The target is a DUF4314 domain-containing protein from Streptococcus, or possibly one domain of it. The binder is an antibody Fv.

Target sequence: MNYKIKNEIKKKYPIGSIIKLIKMDDPYAPPIGTIGKIVDIDDIGSLLIRWENGSSLRVTAYDDKIEIVKSF

Starting design: VH: QVQLVQSGAEVKKPGASVKVSCKAFGYNVLLYNMHWVRQAPGQGLEWVGWIQFHRGNTNYAQKFQGRVTMTRDTSISTAYMELSRLRSDDTAVYYCARLSLYPTDPDSKSYWGQGTMVTVSS VL: DIQMTQSPSSVSASVGDRVTIACRASQSVSDELNWYQQRPGKAPQLLIYAASSLASGVPSRFSGSGSGTDFTLTINSLQPEDFATYYCQQHESDPFTFGGGTKLEIK

Here is the predicted structure of the unmutated complex.
């Protein structure tokens, strides 16, 4: 993955930010409105999320939508 | 208003099982795990595990693995914890809790049931 | 498992005093540390989240600080209603773990 693209994703979605799920078209997605914390970004640009409801699904910037509700 | 209401106190003999219920009010249960935390008399808090309402996934503390079963009925917003092969050292108050790991403004609270006393004695 | 060590186990103090309670994690929990207050016979209540943020309705005499492994709860100008046991708790990883508690007794 291009490291410049990964850095741009990190700028838009800083690690440690609290987010709300707006859209994820996946049969195992947490419900819309689920809160989570961005804990990392992987080598393909997916956001690793610690979800309040215990889901383990990652957020992809191209297909999924999240809203930042608190940043540090 | 978020509220968690638990079933009443239980007295059990060693070797029996107990099933405690926790009914949730005032929020979308699919968005959160339900945690179970116990407290033996005069002792601290001990995490038992959580259950996810959405998919029914569970995660148990190792010391309870094989003896605890957590279930839920989403249609009535109720979580259950069953503990089998009871011993006297399982005597404790058992709480259900929505721990709210990442509270957002304005709702920055945790929510706990009133507790269920389980007494295990001969 | 991440072990949480609280000190002191109990403290006796007067109304108006400043009380400090320490919590140490056996490995980094970042800022994923909560403080709970438990009054006798009651369920615990959230006091501090994210190491330093006050929960809703909590008086400003309470404050939390720290990150990583070392955390502190401070009560300034202790009031009679602050008689309780205080627990730290990490949620950085499963299993969630609590400190052993600090019982605060008012002289």

The target's site combines strand residues (I18, G33 to K37, R50, V69, K70) with loop residues (P27 to I32, E52 to S55). Binder residues are labelled HC for heavy chain or LC for light chain, and unlabelled residues belong to the target. Numbering is sequential along each chain. All structures and binding outcomes here are computed predictions, not measurements.

The first variant combines HC N to G at position 33, R to G at 55 and L to V at 101 with LC D to T at 31. The original residues contact N53, P27 and Y28, E52, and K37, respectively. Carrying these mutations, the modelled complex appears less stable than the starting design. HC G33 gains a backbone hydrogen bond with E52, but HC G55 leaves the loop, HC V101 loses its packing, and the LC 31 salt bridge disappears. These losses probably outweigh the new contacts.

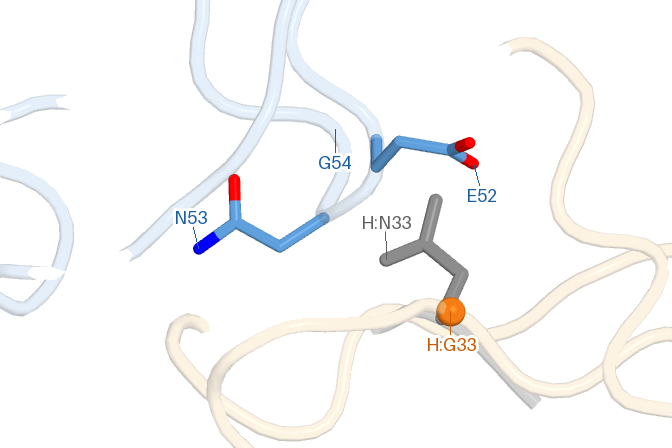
HC N to G at position 33 is shown near E52, N53 and G54, with the old side chain gray, the new residue orange and the target blue. These views use one predicted model apiece and draw its polar contacts as dashes; the description keeps to bonds found in a majority of the models.

Next come HC L to K at position 31, L to F at 101 and Y to L at 102, with LC S to R at 53. HC L31 rests on P31, G33 and T34, HC L101 on E52, and HC Y102 across I18, G36, K37, R50 and E52. LC S53 makes no lasting contact. The result for predicted binding is a large loss relative to the running best. No reliable pose emerges, though removing the broad tyrosine contact is a plausible cause.

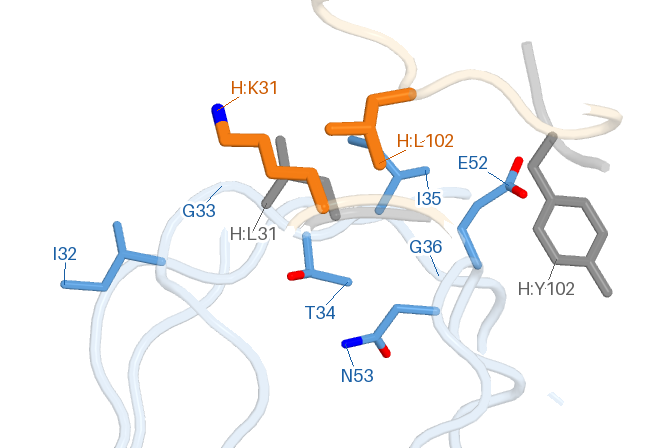
HC Y to L at position 102 and L to K at 31 are overlaid on the earlier pose near T34, G36 and E52.

HC Y to R at position 32 is paired with LC Y to S at 49. The first tyrosine lies against E52, and the second, in the framework, grazes K70. In a word, the prediction is worse. HC R32 forms a salt bridge with E52, while HC Y102 loses its R50 contact. The new charge pair may not repay the cost of shedding water.

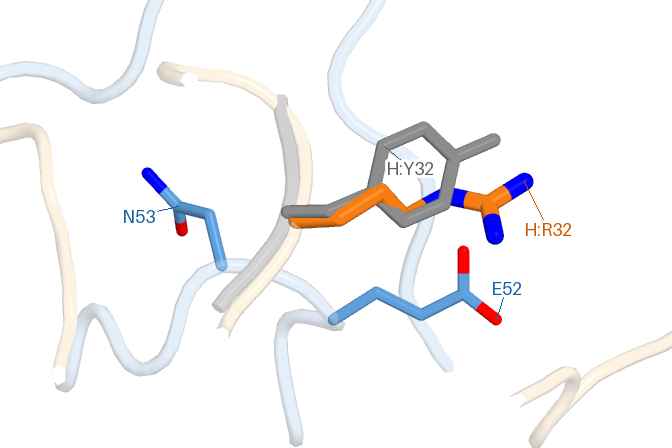
HC Y to R at position 32 is shown with E52 and N53.

Another variant takes HC Y to H at position 32, H to Y at 54 and Y to L at 102, plus LC F to W at 96. HC Y32 touches E52, HC H54 meets P30 and P31, HC Y102 spans the strands, and LC F96 brushes R50. What these mutations do to predicted binding is weaken it greatly. The pose is uncertain, but suspicion again falls on leucine at HC 102.

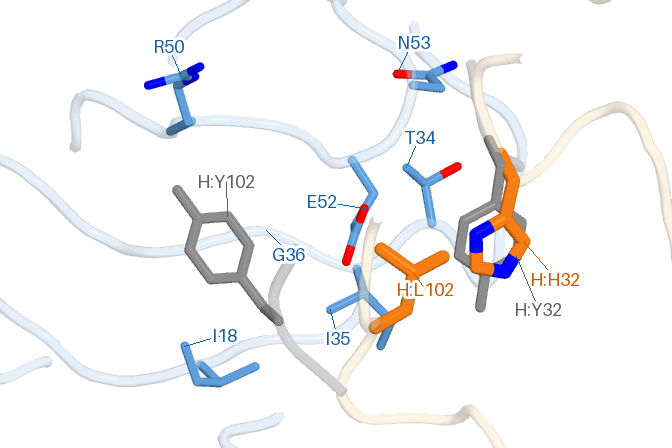
HC Y to L at position 102 and Y to H at 32 are overlaid on the earlier pose near I18, R50 and E52.

HC R to K at position 55, S to D at 100 and Y to W at 102 accompany LC E to R at 32. HC R55 contacts P27 and Y28, HC S100 grazes E52, HC Y102 covers the strands, and LC E32 pairs with K37. With these mutations, the modelled interaction is severely undermined. Without a dependable pose, repulsion is only a guess: an acid would sit near E52 and an arginine near K37.

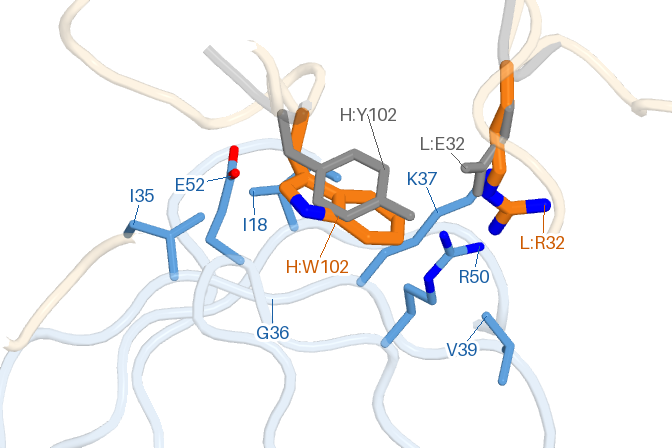
HC Y to W at position 102 and LC E to R at 32 are overlaid on the earlier pose near I18, K37 and R50.

The next set is HC L to G at position 31, N to S at 33 and H to Y at 54, with LC Y to R at 49. The HC residues pack around P31, T34 and N53, while LC Y49 skims K70. When introduced into this binder, the set sharply impairs predicted binding. No trustworthy pose is available to explain why, although glycine necessarily gives up the leucine's side-chain packing.

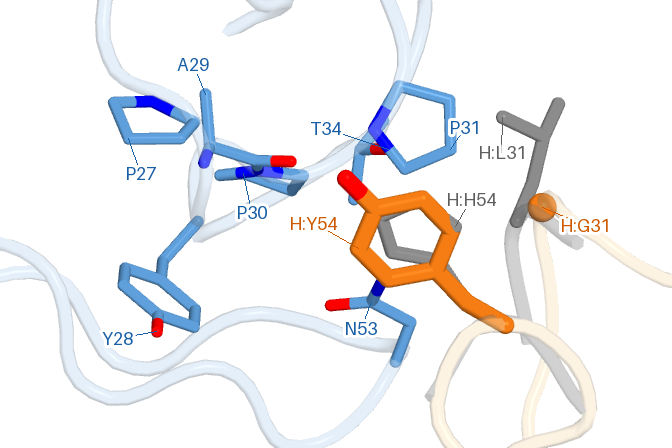
HC H to Y at position 54 and L to G at 31 are overlaid on the earlier pose near P30, P31 and T34.

HC N to H at position 33 comes with LC S to Q at 93. The asparagine sits against N53, and the serine just reaches R50. Carrying both, the modelled complex appears far less stable than the running best. HC H33 hydrogen bonds to the backbone of N53 and G54, and LC Q93 stays marginal. These contacts do not explain the loss.

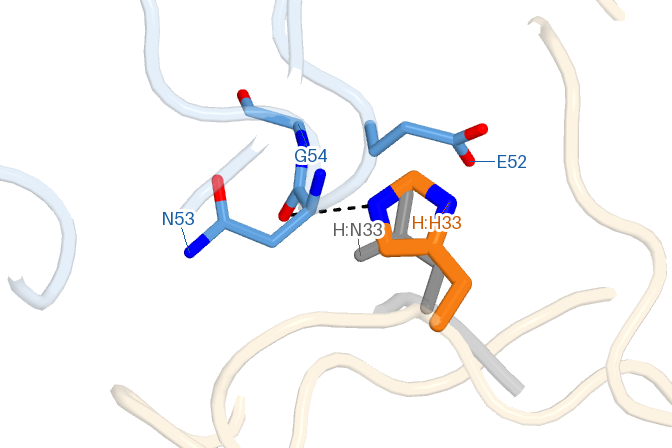
HC N to H at position 33 is shown with E52, N53 and G54.

LC H to W at position 91 changes a residue whose backbone hydrogen bonds to R50. Predicted binding shows a loss relative to the running best. That bond survives, but the salt bridges from LC D31 to K37 and LC D94 to R50 go, as does the HC Y102 backbone bond to E52. The bulky indole may disturb the neighbouring loops.

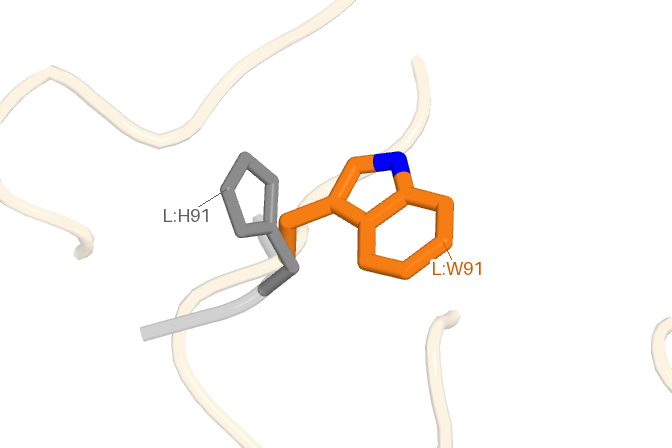
LC H to W at position 91 is shown, with no target residue near enough to draw.

HC H to Q at position 54 replaces the CDR-H2 ring lying against P30 and P31. Summed up in a word, the prediction is better, and this variant becomes the running best. In a shifted pose, HC Q54 keeps the P31 contact and hydrogen bonds to N53 and the A29 backbone. Its flexible amide probably helps by bridging the two target loops.

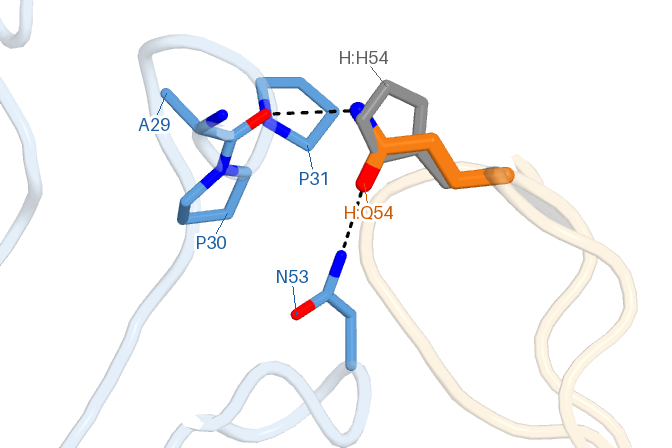
HC H to Q at position 54 is shown with A29, P30, P31 and N53.

On that background come HC R to K at position 55 and P to I at 103. The arginine leans on Y28, and the proline grazes E52. What the pair does to predicted binding is leave it about as is, so neither is kept. The pose shifts, HC K55 still meets Y28, and HC I103 makes a backbone hydrogen bond with F72, apparently without net benefit.

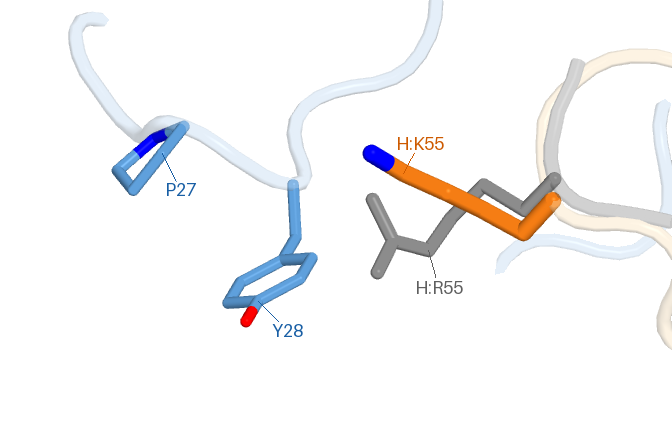
HC R to K at position 55 is shown with P27 and Y28.

LC E to D at position 92 shortens a CDR-L3 residue whose backbone hydrogen bonds to R50. Due to this mutation, the predicted interaction is badly undermined. LC D92 holds no steady contact with the target. Since the charge is unchanged, the shorter side chain may alter how the loop presents its backbone.

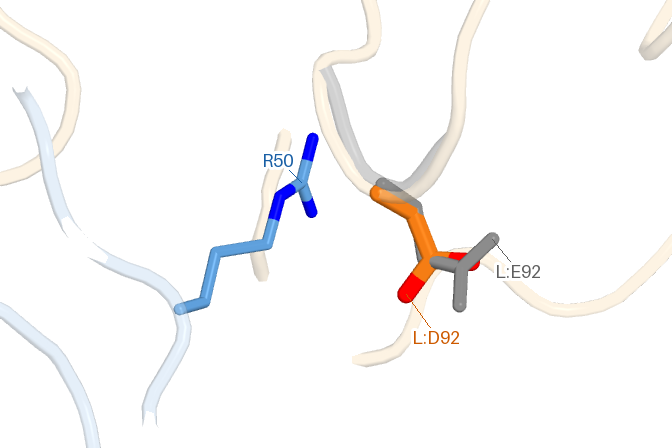
LC E to D at position 92 is shown with R50.

HC L to G at position 101 joins HC Y to F at 102. Both old residues touch E52 and bond to it through their backbones, and the tyrosine also covers the strands. Introduced together, the mutations impair predicted binding. HC G101 keeps its bond but loses its packing. HC F102 gains I35 but loses G36, R50 and its E52 bond. Either change could loosen the grip on E52.

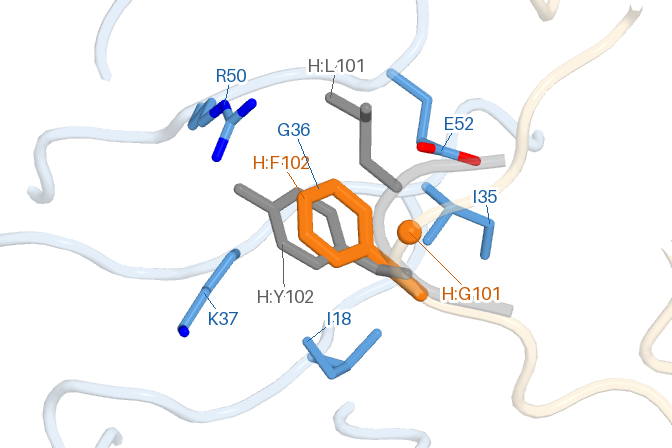
HC Y to F at position 102 and L to G at 101 are shown with I18, I35, K37 and E52.

HC Q to L at position 54 replaces the amide that contacts A29, P31 and N53. Carrying leucine, the modelled complex appears much less stable than the running best. The pose moves, and HC L54 finds no lasting contact. Its side chain cannot hydrogen bond, which supports a polar bridging role for glutamine.

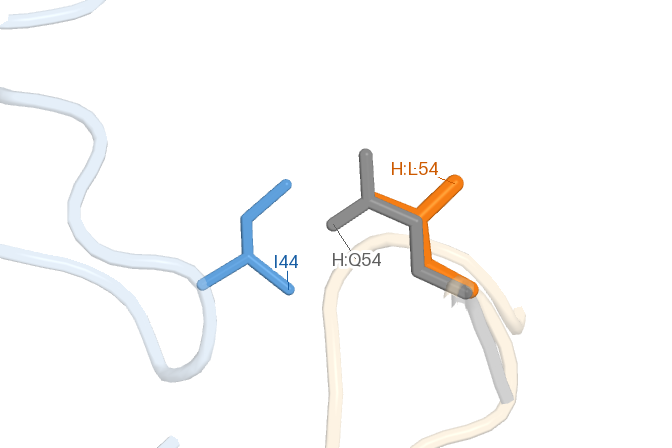
HC Q to L at position 54 is shown near I44, with the old binder overlaid on the new pose.

HC S to T at position 100 adds a methyl group to a residue that only brushes E52. For predicted binding, the result is near parity, and the running best stands. The pose shifts, but HC T100 remains just as peripheral, which probably explains the tolerance.

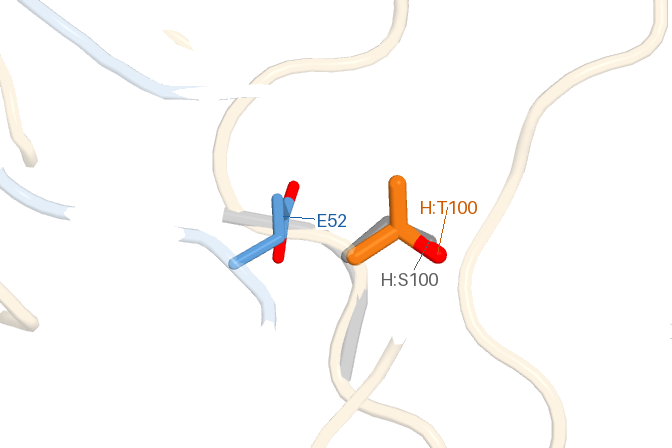
HC S to T at position 100 is shown with E52.

HC S to T at position 100 is now combined with HC T to V at 104. The serine grazes E52, and HC T104 lightly touches I18 and V69. In a word, the prediction is better, and both mutations carry forward. The pose shifts, and HC V104 settles against I35 and V69. Since the position 100 mutation alone is neutral, valine probably supplies the gain, trading a hydroxyl for a methyl beside hydrophobic side chains.

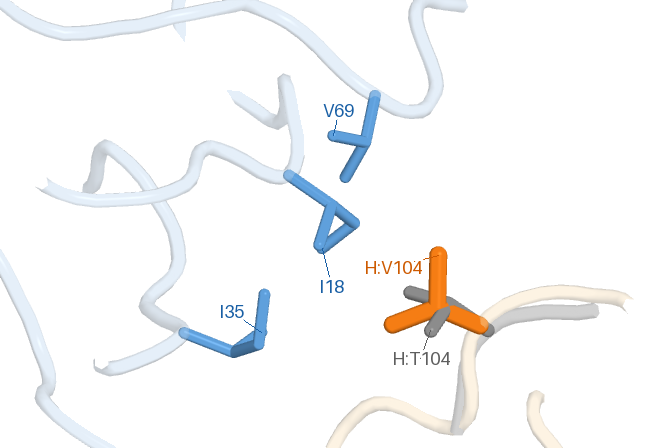
HC T to V at position 104 is shown with I18, I35 and V69.

HC Y to F at position 32 and P to I at 103 come with LC E to D at 32 and F to L at 96. HC Y32 rests on E52, LC E32 pairs with K37 and R50, and HC P103 and LC F96 skim K70 and R50, respectively. With these mutations, the modelled interaction is reinforced, and all are kept. HC F32 and LC L96 retain the old contacts, the HC I103 backbone bonds to K70, and LC D32 concentrates on K37, joined by LC S30. The contacts to both lysines may help, but no mutation is isolated.

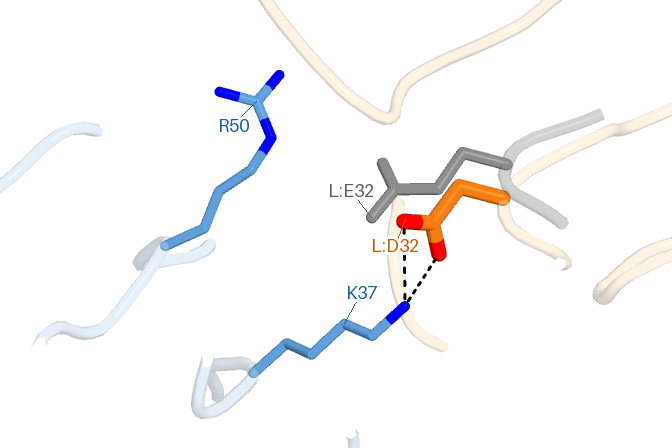
LC E to D at position 32 is shown with K37 and R50.

HC Q to M at position 54 is paired with HC Y to W at 102. The glutamine bridges A29 and N53, while the tyrosine covers I18 and I35 to K37 and bonds to E52 through its backbone. Introduced into this binder, the pair impairs predicted binding. HC M54 merely rests on A29. HC W102 spreads further but loses the E52 bond, and the LC D31 salt bridge to K37 breaks. Extra packing seems a poor substitute for these polar contacts.

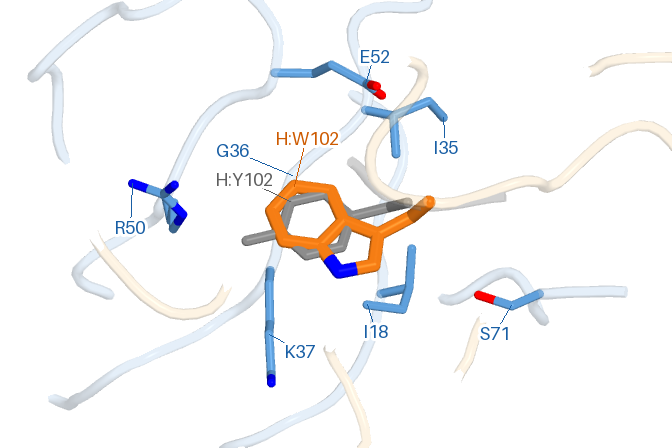
HC Y to W at position 102 is shown with I18, I35, K37, R50 and E52.

The overall best carries HC F32, Q54, T100, I103 and V104 with LC D32 and L96, and is predicted to bind far better than the start.

Final design: VH: QVQLVQSGAEVKKPGASVKVSCKAFGYNVLLFNMHWVRQAPGQGLEWVGWIQFQRGNTNYAQKFQGRVTMTRDTSISTAYMELSRLRSDDTAVYYCARLTLYIVDPDSKSYWGQGTMVTVSS VL: DIQMTQSPSSVSASVGDRVTIACRASQSVSDDLNWYQQRPGKAPQLLIYAASSLASGVPSRFSGSGSGTDFTLTINSLQPEDFATYYCQQHESDPLTFGGGTKLEIK

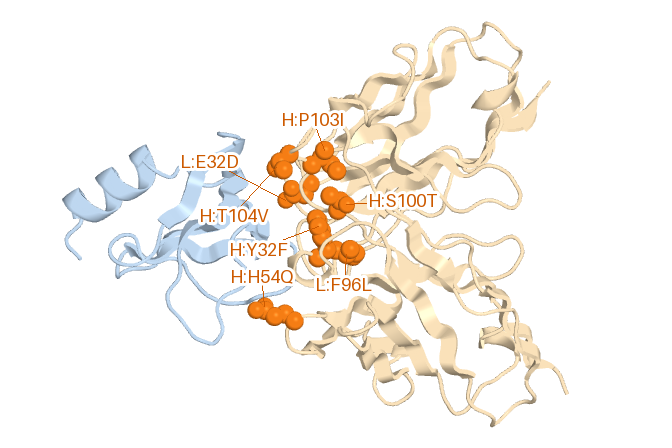
The final complex is shown with the target pale blue, the binder pale orange and the side chains that differ from the start as orange spheres.

Against this target, the predictions favor a CDR-H3 that covers the strands, with tyrosine at HC 102, a small hydrophobic side chain at HC 104 against I35 and V69, and backbone hydrogen bonds to E52 and K70. At the target's loops, they favor glutamine at HC 54 linking A29 and N53, supported by HC L31 on P31, an aromatic ring at HC 32 on E52, and HC N33 on N53. The basic K37 and R50 are best met by the acidic LC D31, LC D32 and LC D94 and by the backbone of LC H91 and LC E92.

The predictions most clearly disfavor leucine at HC 54, tryptophan at LC 91 and aspartate at LC 92, each tested alone. Every variant replacing HC Y102 or HC N33 also fares worse, though always alongside other mutations, so keeping those two is a reasonable inference.